# A minibinder for a cell wall-binding repeat protein

The target was a cell wall-binding repeat protein from the Terrabacteria group, possibly a single domain of it.

Target sequence: MIDGSTYRFDAAGYMRTGWVKDQGAWYYHSSSGAQASGWVFSGARWYYLSPNSGVMATGWVQVGSTWYYLNPSDGAMATGWLKEGGYWYYLQPGSGAMATGWLKIWGTWYHFADNGQLIS

Starting binder sequence: QEKKKELQEIIEMLEKMIKMIMMPLMGLEQEQEKNGKEDPKIEKMIEMLEMMLEMLTMMLDEVKKQQ

Backbone model:
Amino acid sequence: MIDGSTYRFDAAGYMRTGWVKDQGAWYYHSSSGAQASGWVFSGARWYYLSPNSGVMATGWVQVGSTWYYLNPSDGAMATGWLKEGGYWYYLQPGSGAMATGWLKIWGTWYHFADNGQLIS
Amino acid sequence: QEKKKELQEIIEMLEKMIKMIMMPLMGLEQEQEKNGKEDPKIEKMIEMLEMMLEMLTMMLDEVKKQQ
């Protein structure tokens, strides 16, 4: 049985844990040292590590049928109103899921297209 | 000195509190989607939790700036 997990070590040979930058990309290693994939909660923010590479995602990503926006500057999952590409979007405060269809936000109804763009 | 250790403990506490608020908020968002988007009780609970989340996030940012 082959362990498919990736590990990283510093120059002194100590196993790395936490956030590690390697050749321009960010990765996250659990307390066991194993490279994480999927969602990680760190520093009060959610991050998404690509399932195949473990690279921290930025920008728009689709997970299942749901879209999320990971801030380009630090990879943190966006929540709330987002203006991007000339259009408004809403990322739900708890889940970060991009809103589509009708949603009532602070007393006002908004209509988002299937691609997340605010219509009204 | 001991100030840095105290700040780190406060940061960790705030991070835990934020995570503890985000989980029920996500649950309410999912319930709102399943049960229709017109339940005023759920709407108000979401708004209250979002306000708490914003307050805790601001507190965390302020504490981190003191490091």
């Amino acid at each position: 049985m082959i362990d498919g997990s990736t590990y990283r070590f510093d120059a002194a040979g100590y196993m790395r844990t936490g956030w590690v930058k390697d050749q321009g990309a960010w990765y996250y290693h659990s307390s066991s040292g194993a490279q994480a994939s999927g969602w990680v909660f760190s520093g009060a923010r959610w991050y998404y590590l690509s399932p195949n590479s473990g690279v921290m995602a930025t920008g728009w990503v689709q997970v299942g049928s749901t879209w999320y926006y990971l801030n380009p500057s630090d990879g943190a999952m966006a929540t709330g109103w987002l203006k991007e590409g000339g259009y408004w979007y809403y990322l739900q405060p708890g889940s970060g899921a991009m809103a589509t269809g009708w949603l009532k936000i602070w007393g006002t109804w908004y209509h988002f297209a299937d691609n997340g763009q605010l219509i009204s | 000195q001991e100030k840095k250790k105290e700040l780190q403990e406060i940061i960790e506490m705030l991070e835990k509190m934020i995570k503890m608020i985000m989980m029920p908020l996500m649950g309410l968002e999912q319930e709102q989607e399943k049960n229709g988007k017109e339940d005023p009780k759920i709407e108000k609970m979401i708004e209250m939790l979002e306000m708490m989340l914003e307050m805790l996030t601001m507190m965390l940012d302020e504490v981190k700036k003191q490091q």

All structures and effects on binding described here were computed, not measured.

## Helix 2 near the target's Lys104

The first variant was E43Q. In binder helix 2, Glu43 lay against the target's Lys104 and formed a salt bridge with it. The substitution was predicted to be severely damaging relative to the starting design, which remained the reference (the best design so far). No reliable binding pose emerged. Glutamine has nearly the shape of glutamate, so the missing negative charge was the likely cause.

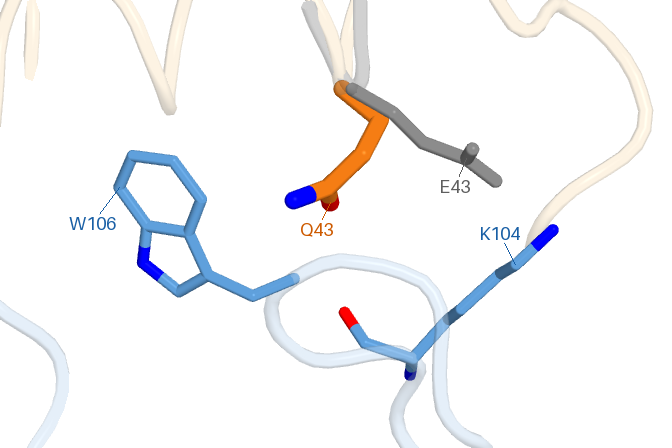
E43Q laid onto the reference pose near the target's Lys104 and Trp106, with the old side chain gray, the new one orange and target residues blue. Only one of the repeated predictions is pictured each time, with dashes for its possible hydrogen bonds; only those that persist from model to model count as bonds in the text.

I42L changed the neighboring isoleucine, which had no lasting contact with the target. This variant was expected to be a stronger binder and became the reference. Leu42 made no steady contact either, but leucine favors helices more than isoleucine does and may have steadied helix 2.

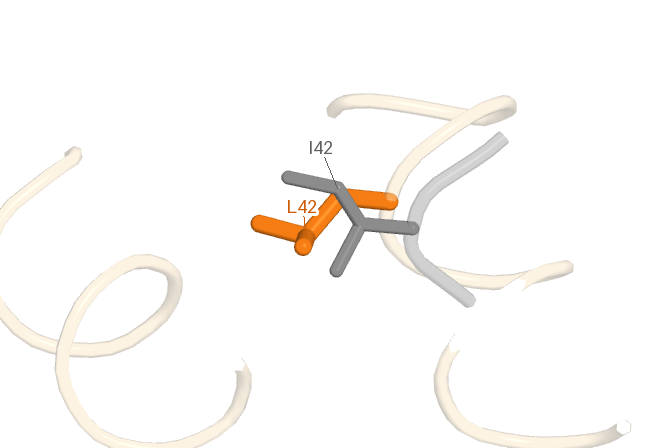
I42L, with no target residue close enough to be drawn.

## Helix 1 and the flanks of the site

M22Q replaced a helix 1 methionine that rested on the target's Trp46. It was predicted to be tolerated, without a gain, and was not kept. Gln22 lay against the target's Gly94 instead, suggesting that a side chain of similar length could compensate with a different contact.

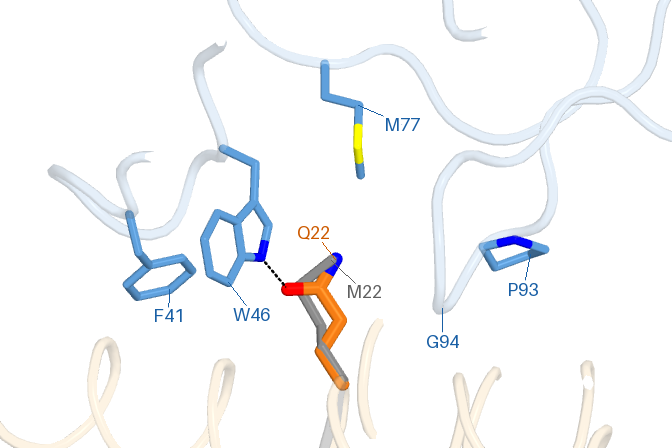
M22Q with the target's Phe41, Trp46, Met77, Pro93 and Gly94.

One turn along, M26D altered the methionine lying against the target's Ser95. The prediction was that this would be very harmful, and the reference stood. The binder could no longer be placed with confidence. Aspartate is short, charged and poor at forming helices, and any of these could have mattered.

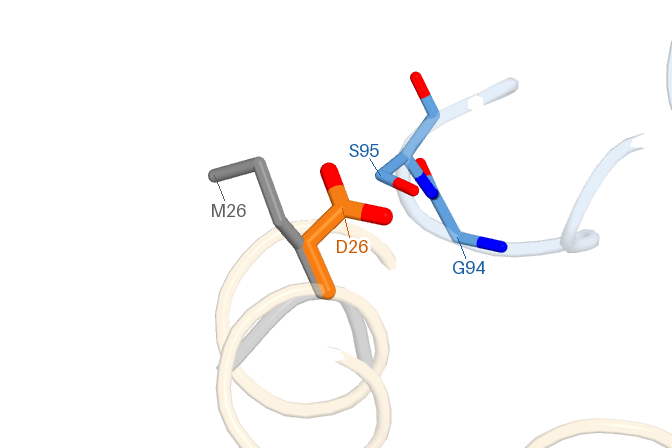
M26D laid onto the reference pose beside the target's Gly94 and Ser95.

T57Y put a tyrosine in helix 2, where Thr57 had no regular partner on the target. The variant was about level with the reference by the score and was set aside. Tyr57 nestled against the target's Ala44 and Arg45, hydrogen bonding to the backbone of the former and to the latter, while binder Glu29 gained contact with the target's Pro93. These added contacts brought no predicted benefit.

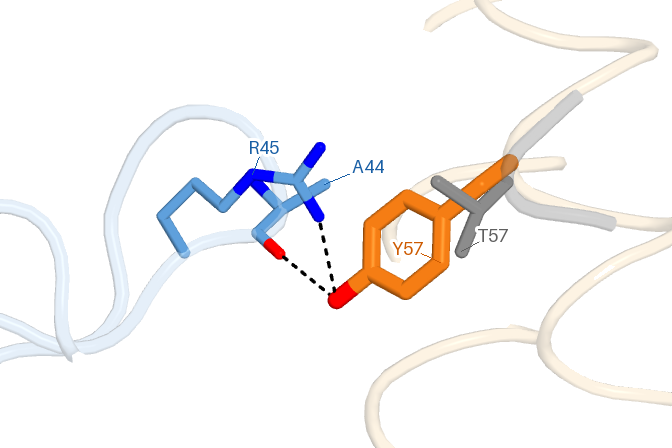
T57Y with the target's Ala44 and Arg45.

E33Q neutralized a helix 1 glutamate that had no consistent contact with the target. It was predicted to be advantageous and joined I42L in the reference. Gln33 only grazed the target's Gln92, which hardly explained the gain. Removing a charge from a glutamate-rich stretch may have eased repulsion within the binder.

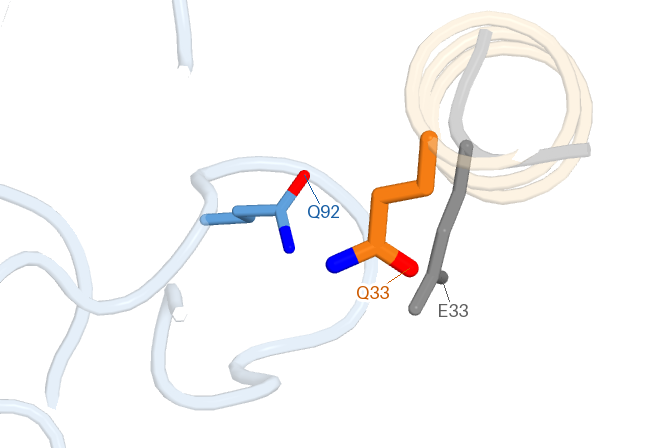
E33Q with the target's Gln92.

In K19Q, the residue replaced was a helix 1 lysine lying across the target's Phe41 and Trp46. The variant was expected to be a much weaker binder and was dropped. Its pose was uncertain. Lysine offers aromatic rings a long hydrocarbon stem and a positive charge, and glutamine probably could not stand in for that combination.

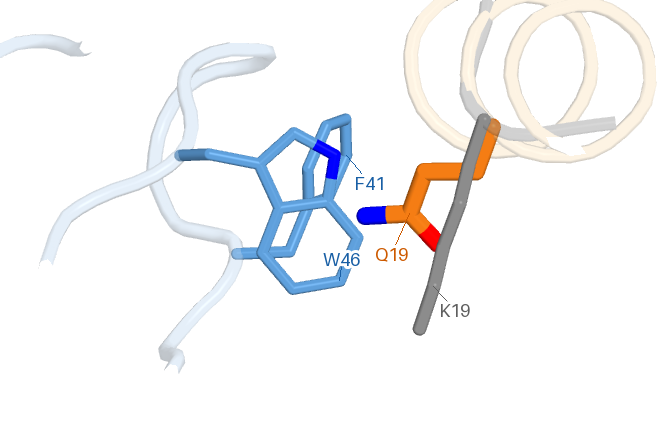
K19Q laid onto the reference pose beside the target's Phe41 and Trp46.

## The face around the target's Lys104, Trp106 and Trp109

E38D shortened a glutamate in the binder's loop that formed a salt bridge with the target's Lys104 and leaned on its Trp109. The change was predicted to be harmless but no improvement, so Glu38 stayed. Asp38 kept the salt bridge and lost the tryptophan contact, suggesting that charge counted for more than length here.

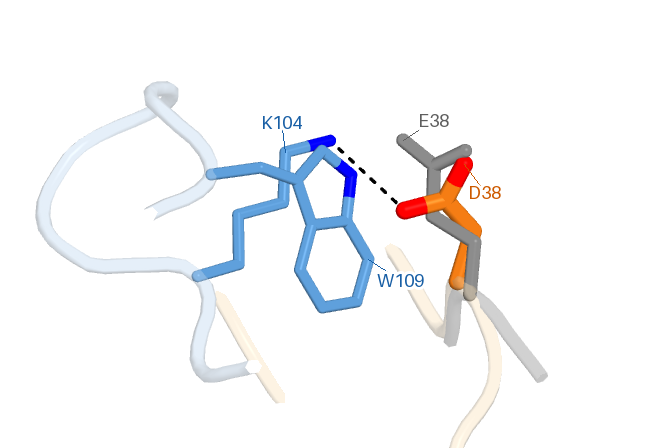
E38D with the target's Lys104 and Trp109.

E43W placed a large aromatic ring at the other binder position paired with the target's Lys104. It was inferior to the reference by the score and was not retained. Trp43 lay against the target's Lys104 and Trp109, but the salt bridges from binder positions 43 and 38 were both gone. The ring's packing may have partly offset the lost charge, which would explain a milder setback than with E43Q.

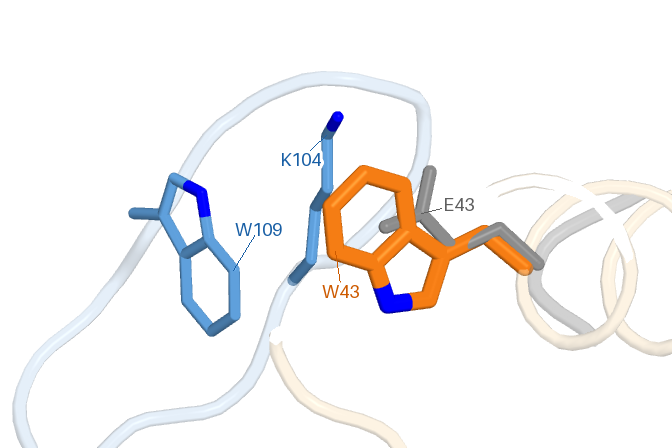
E43W with the target's Lys104 and Trp109.

E47R reversed the charge of a helix 2 glutamate resting on the target's Trp106. This was predicted to be highly damaging, leaving the reference unchanged. No dependable pose was found. Arginine often pairs well with tryptophan, but here its bulk, or its positive charge on the face approaching the target's Lys104, may have interfered.

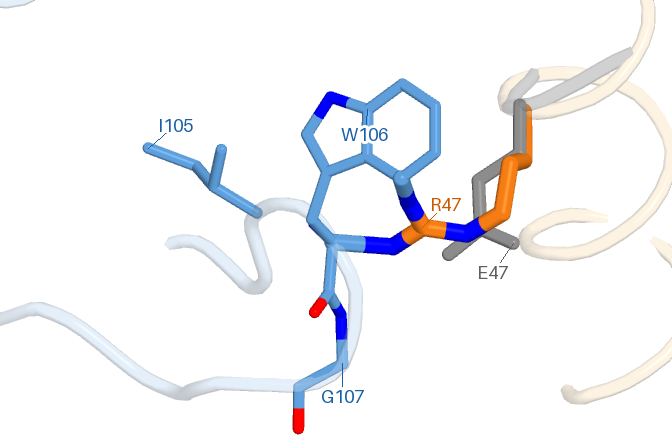
E47R with the target's Ile105, Trp106 and Gly107.

## Around the target's Gly43, Trp46 and Pro93

E15L made a helix 1 position hydrophobic where glutamate had sat against the target's loop residues Gly43 and Ala44. A much weaker binder was expected, and the variant was discarded. It had no well-defined pose. A branched, nonpolar side chain may have suited the loop's polar backbone poorly.

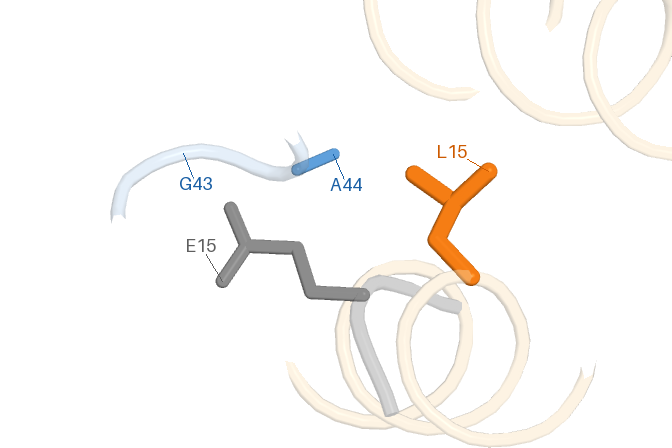
E15L laid onto the reference pose beside the target's Gly43 and Ala44.

L53R replaced a helix 2 leucine that only brushed the target's Pro93. The variant was far inferior by the score and was not adopted. Arg53 lightly touched the target's Thr79 and Pro93. Binder Lys19 and Met22 both lost the target's Trp46, while Met22 picked up its Gly94 and binder Glu29 its Pro93. The larger side chain seemed to have disturbed the seating of helix 1.

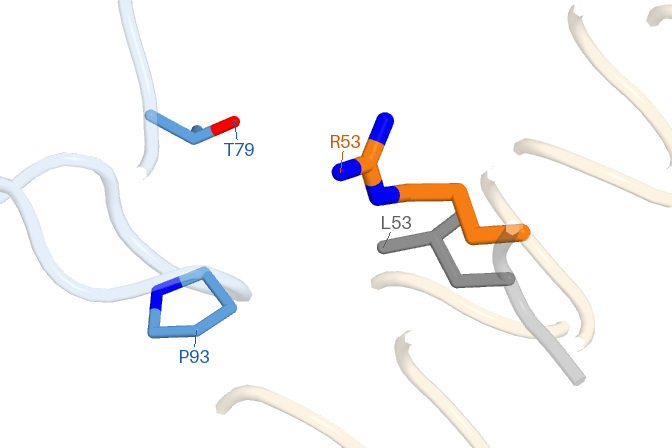
L53R with the target's Thr79 and Pro93.

Near the end of helix 2, K64Q changed a lysine in glancing contact with the target's Gly43. It was predicted to be very harmful, so Lys64 was retained. The complex had no trustworthy pose, a result that so faint a contact did not explain.

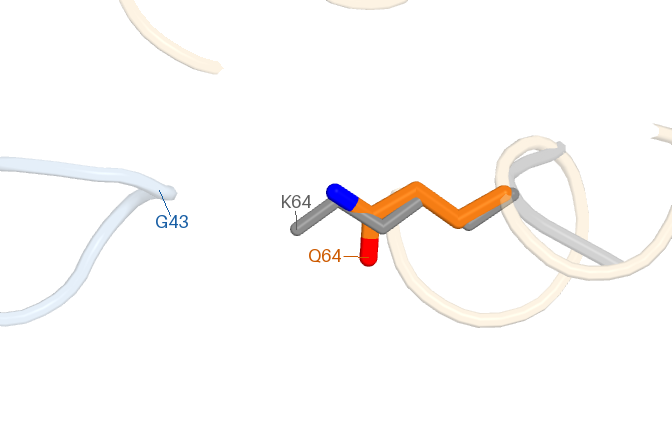
K64Q laid onto the reference pose beside the target's Gly43.

M22S put a small polar residue in place of the methionine on the target's Trp46. This substitution was predicted to be strongly damaging and was rejected. Ser22 scarcely reached the target's Trp46 and Gly94. Since glutamine had been tolerated, the problem was probably lost length rather than polarity alone.

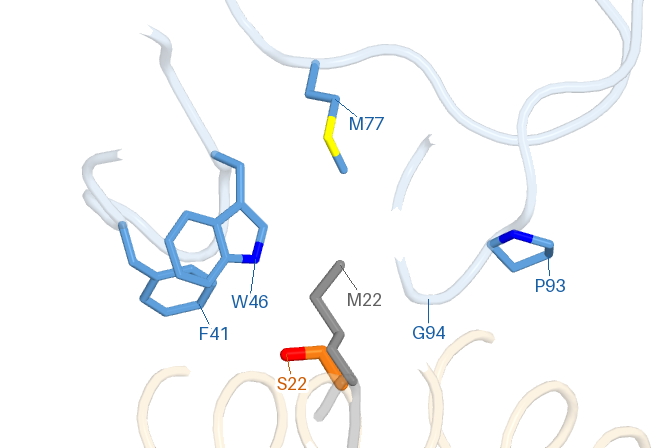
M22S with the target's Phe41, Trp46, Met77, Pro93 and Gly94.

## The periphery of both helices

P24M replaced a proline within helix 1 that made no stable contact with the target. It was predicted to be helpful and was carried into the reference. Met24 also stayed clear of the target. Proline cannot donate a backbone hydrogen bond, so its removal plausibly firmed up the helix that presented binder Met22, Leu25, Met26 and Glu29.

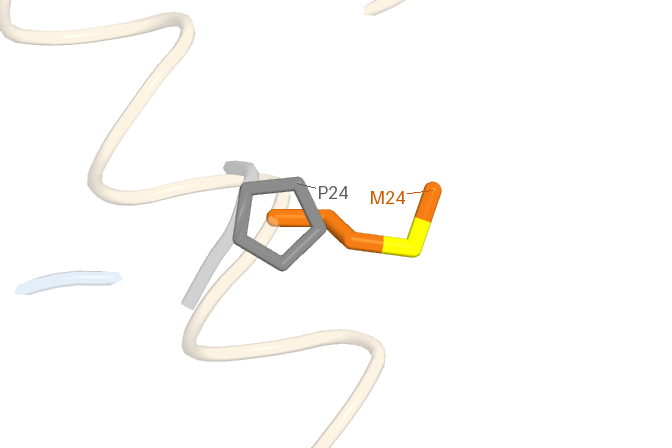
P24M, with no target residue close enough to be drawn.

L53F introduced an aromatic ring at the leucine that skimmed the target's Pro93. The variant was expected to bind far more weakly, and the reference held. Phe53 just reached the target's Thr79, and binder Glu29 no longer packed against the target's Gly94. As with arginine, a larger residue appeared to unsettle helix 1, pointing to size rather than charge alone.

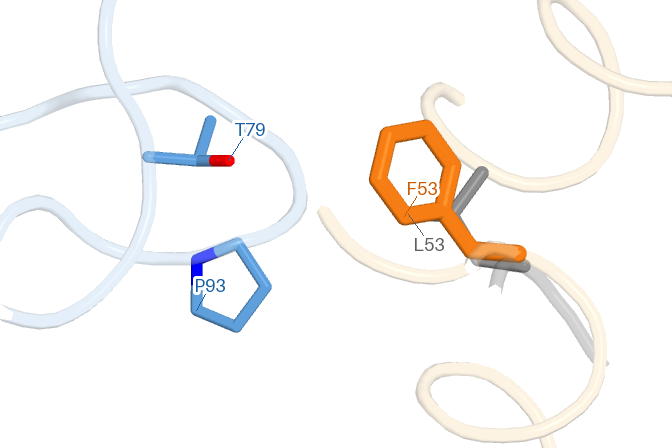
L53F with the target's Thr79 and Pro93.

K41E reversed the charge of a helix 2 lysine with no persistent target contact. It was predicted to be neutral and was not taken forward. Glu41 found no partner on the target either, consistent with charge mattering little at this position.

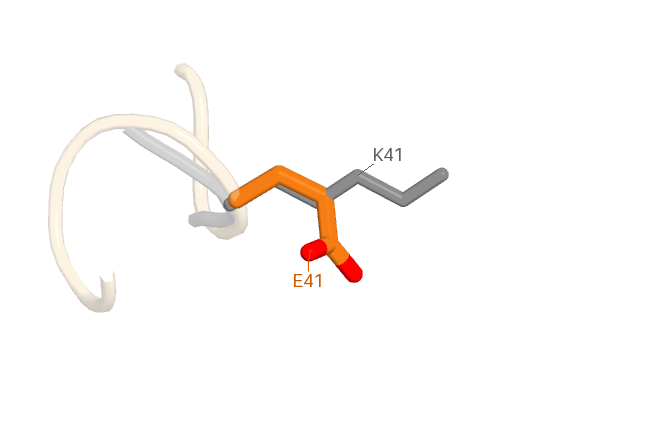
K41E, with no target residue close enough to be drawn.

## The interface as a whole

The best design combined P24M+E33Q+I42L. It was far superior to the starting design by the score, and its interface was predicted with confidence.

Final binder sequence: QEKKKELQEIIEMLEKMIKMIMMMLMGLEQEQQKNGKEDPKLEKMIEMLEMMLEMLTMMLDEVKKQQ

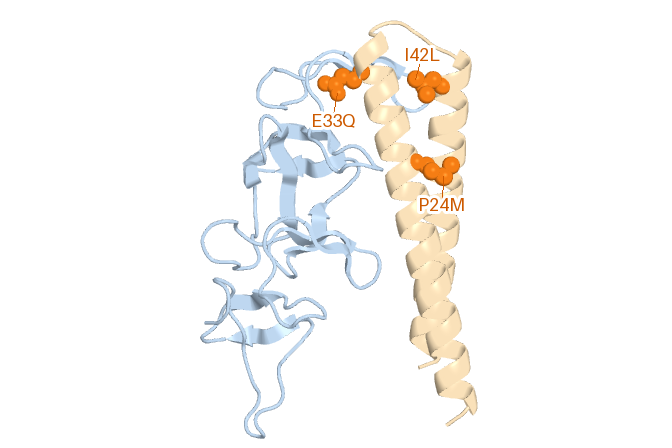
The final complex, with the target pale blue, the binder pale orange and the side chains that differ from the start as orange spheres.

On helix 1, the predictions favored long side chains against the target's aromatic residues: lysine at binder position 19 for Phe41 and Trp46, and methionine at 22 for Trp46, with glutamine an acceptable alternative. Binder Glu15 was preferred to leucine at the target's Gly43 and Ala44, and Met26 to aspartate at its Ser95. Binder Ile18 against the target's Ala44, Leu25 against its Pro93 and Gly94, and Glu29 hydrogen bonded to its Gly94 and Ser95 also carried the modelled interface, but were not varied.

On the loop and helix 2, the predictions favored acidic residues facing the target's Lys104: glutamate at binder position 43, and glutamate or aspartate at 38. The target's Trp106 was met by binder Glu47, Met51 and a hydrogen bond from Glu50, the last two untested.

The predictions argued against removing the charge at binder position 19, 43 or 64, reversing it at 47, placing a short polar residue at 22 or 26, or enlarging Leu53. They favored keeping the main contacts intact and refining positions that touched the target little or not at all, apparently by steadying the helices or easing crowded charge.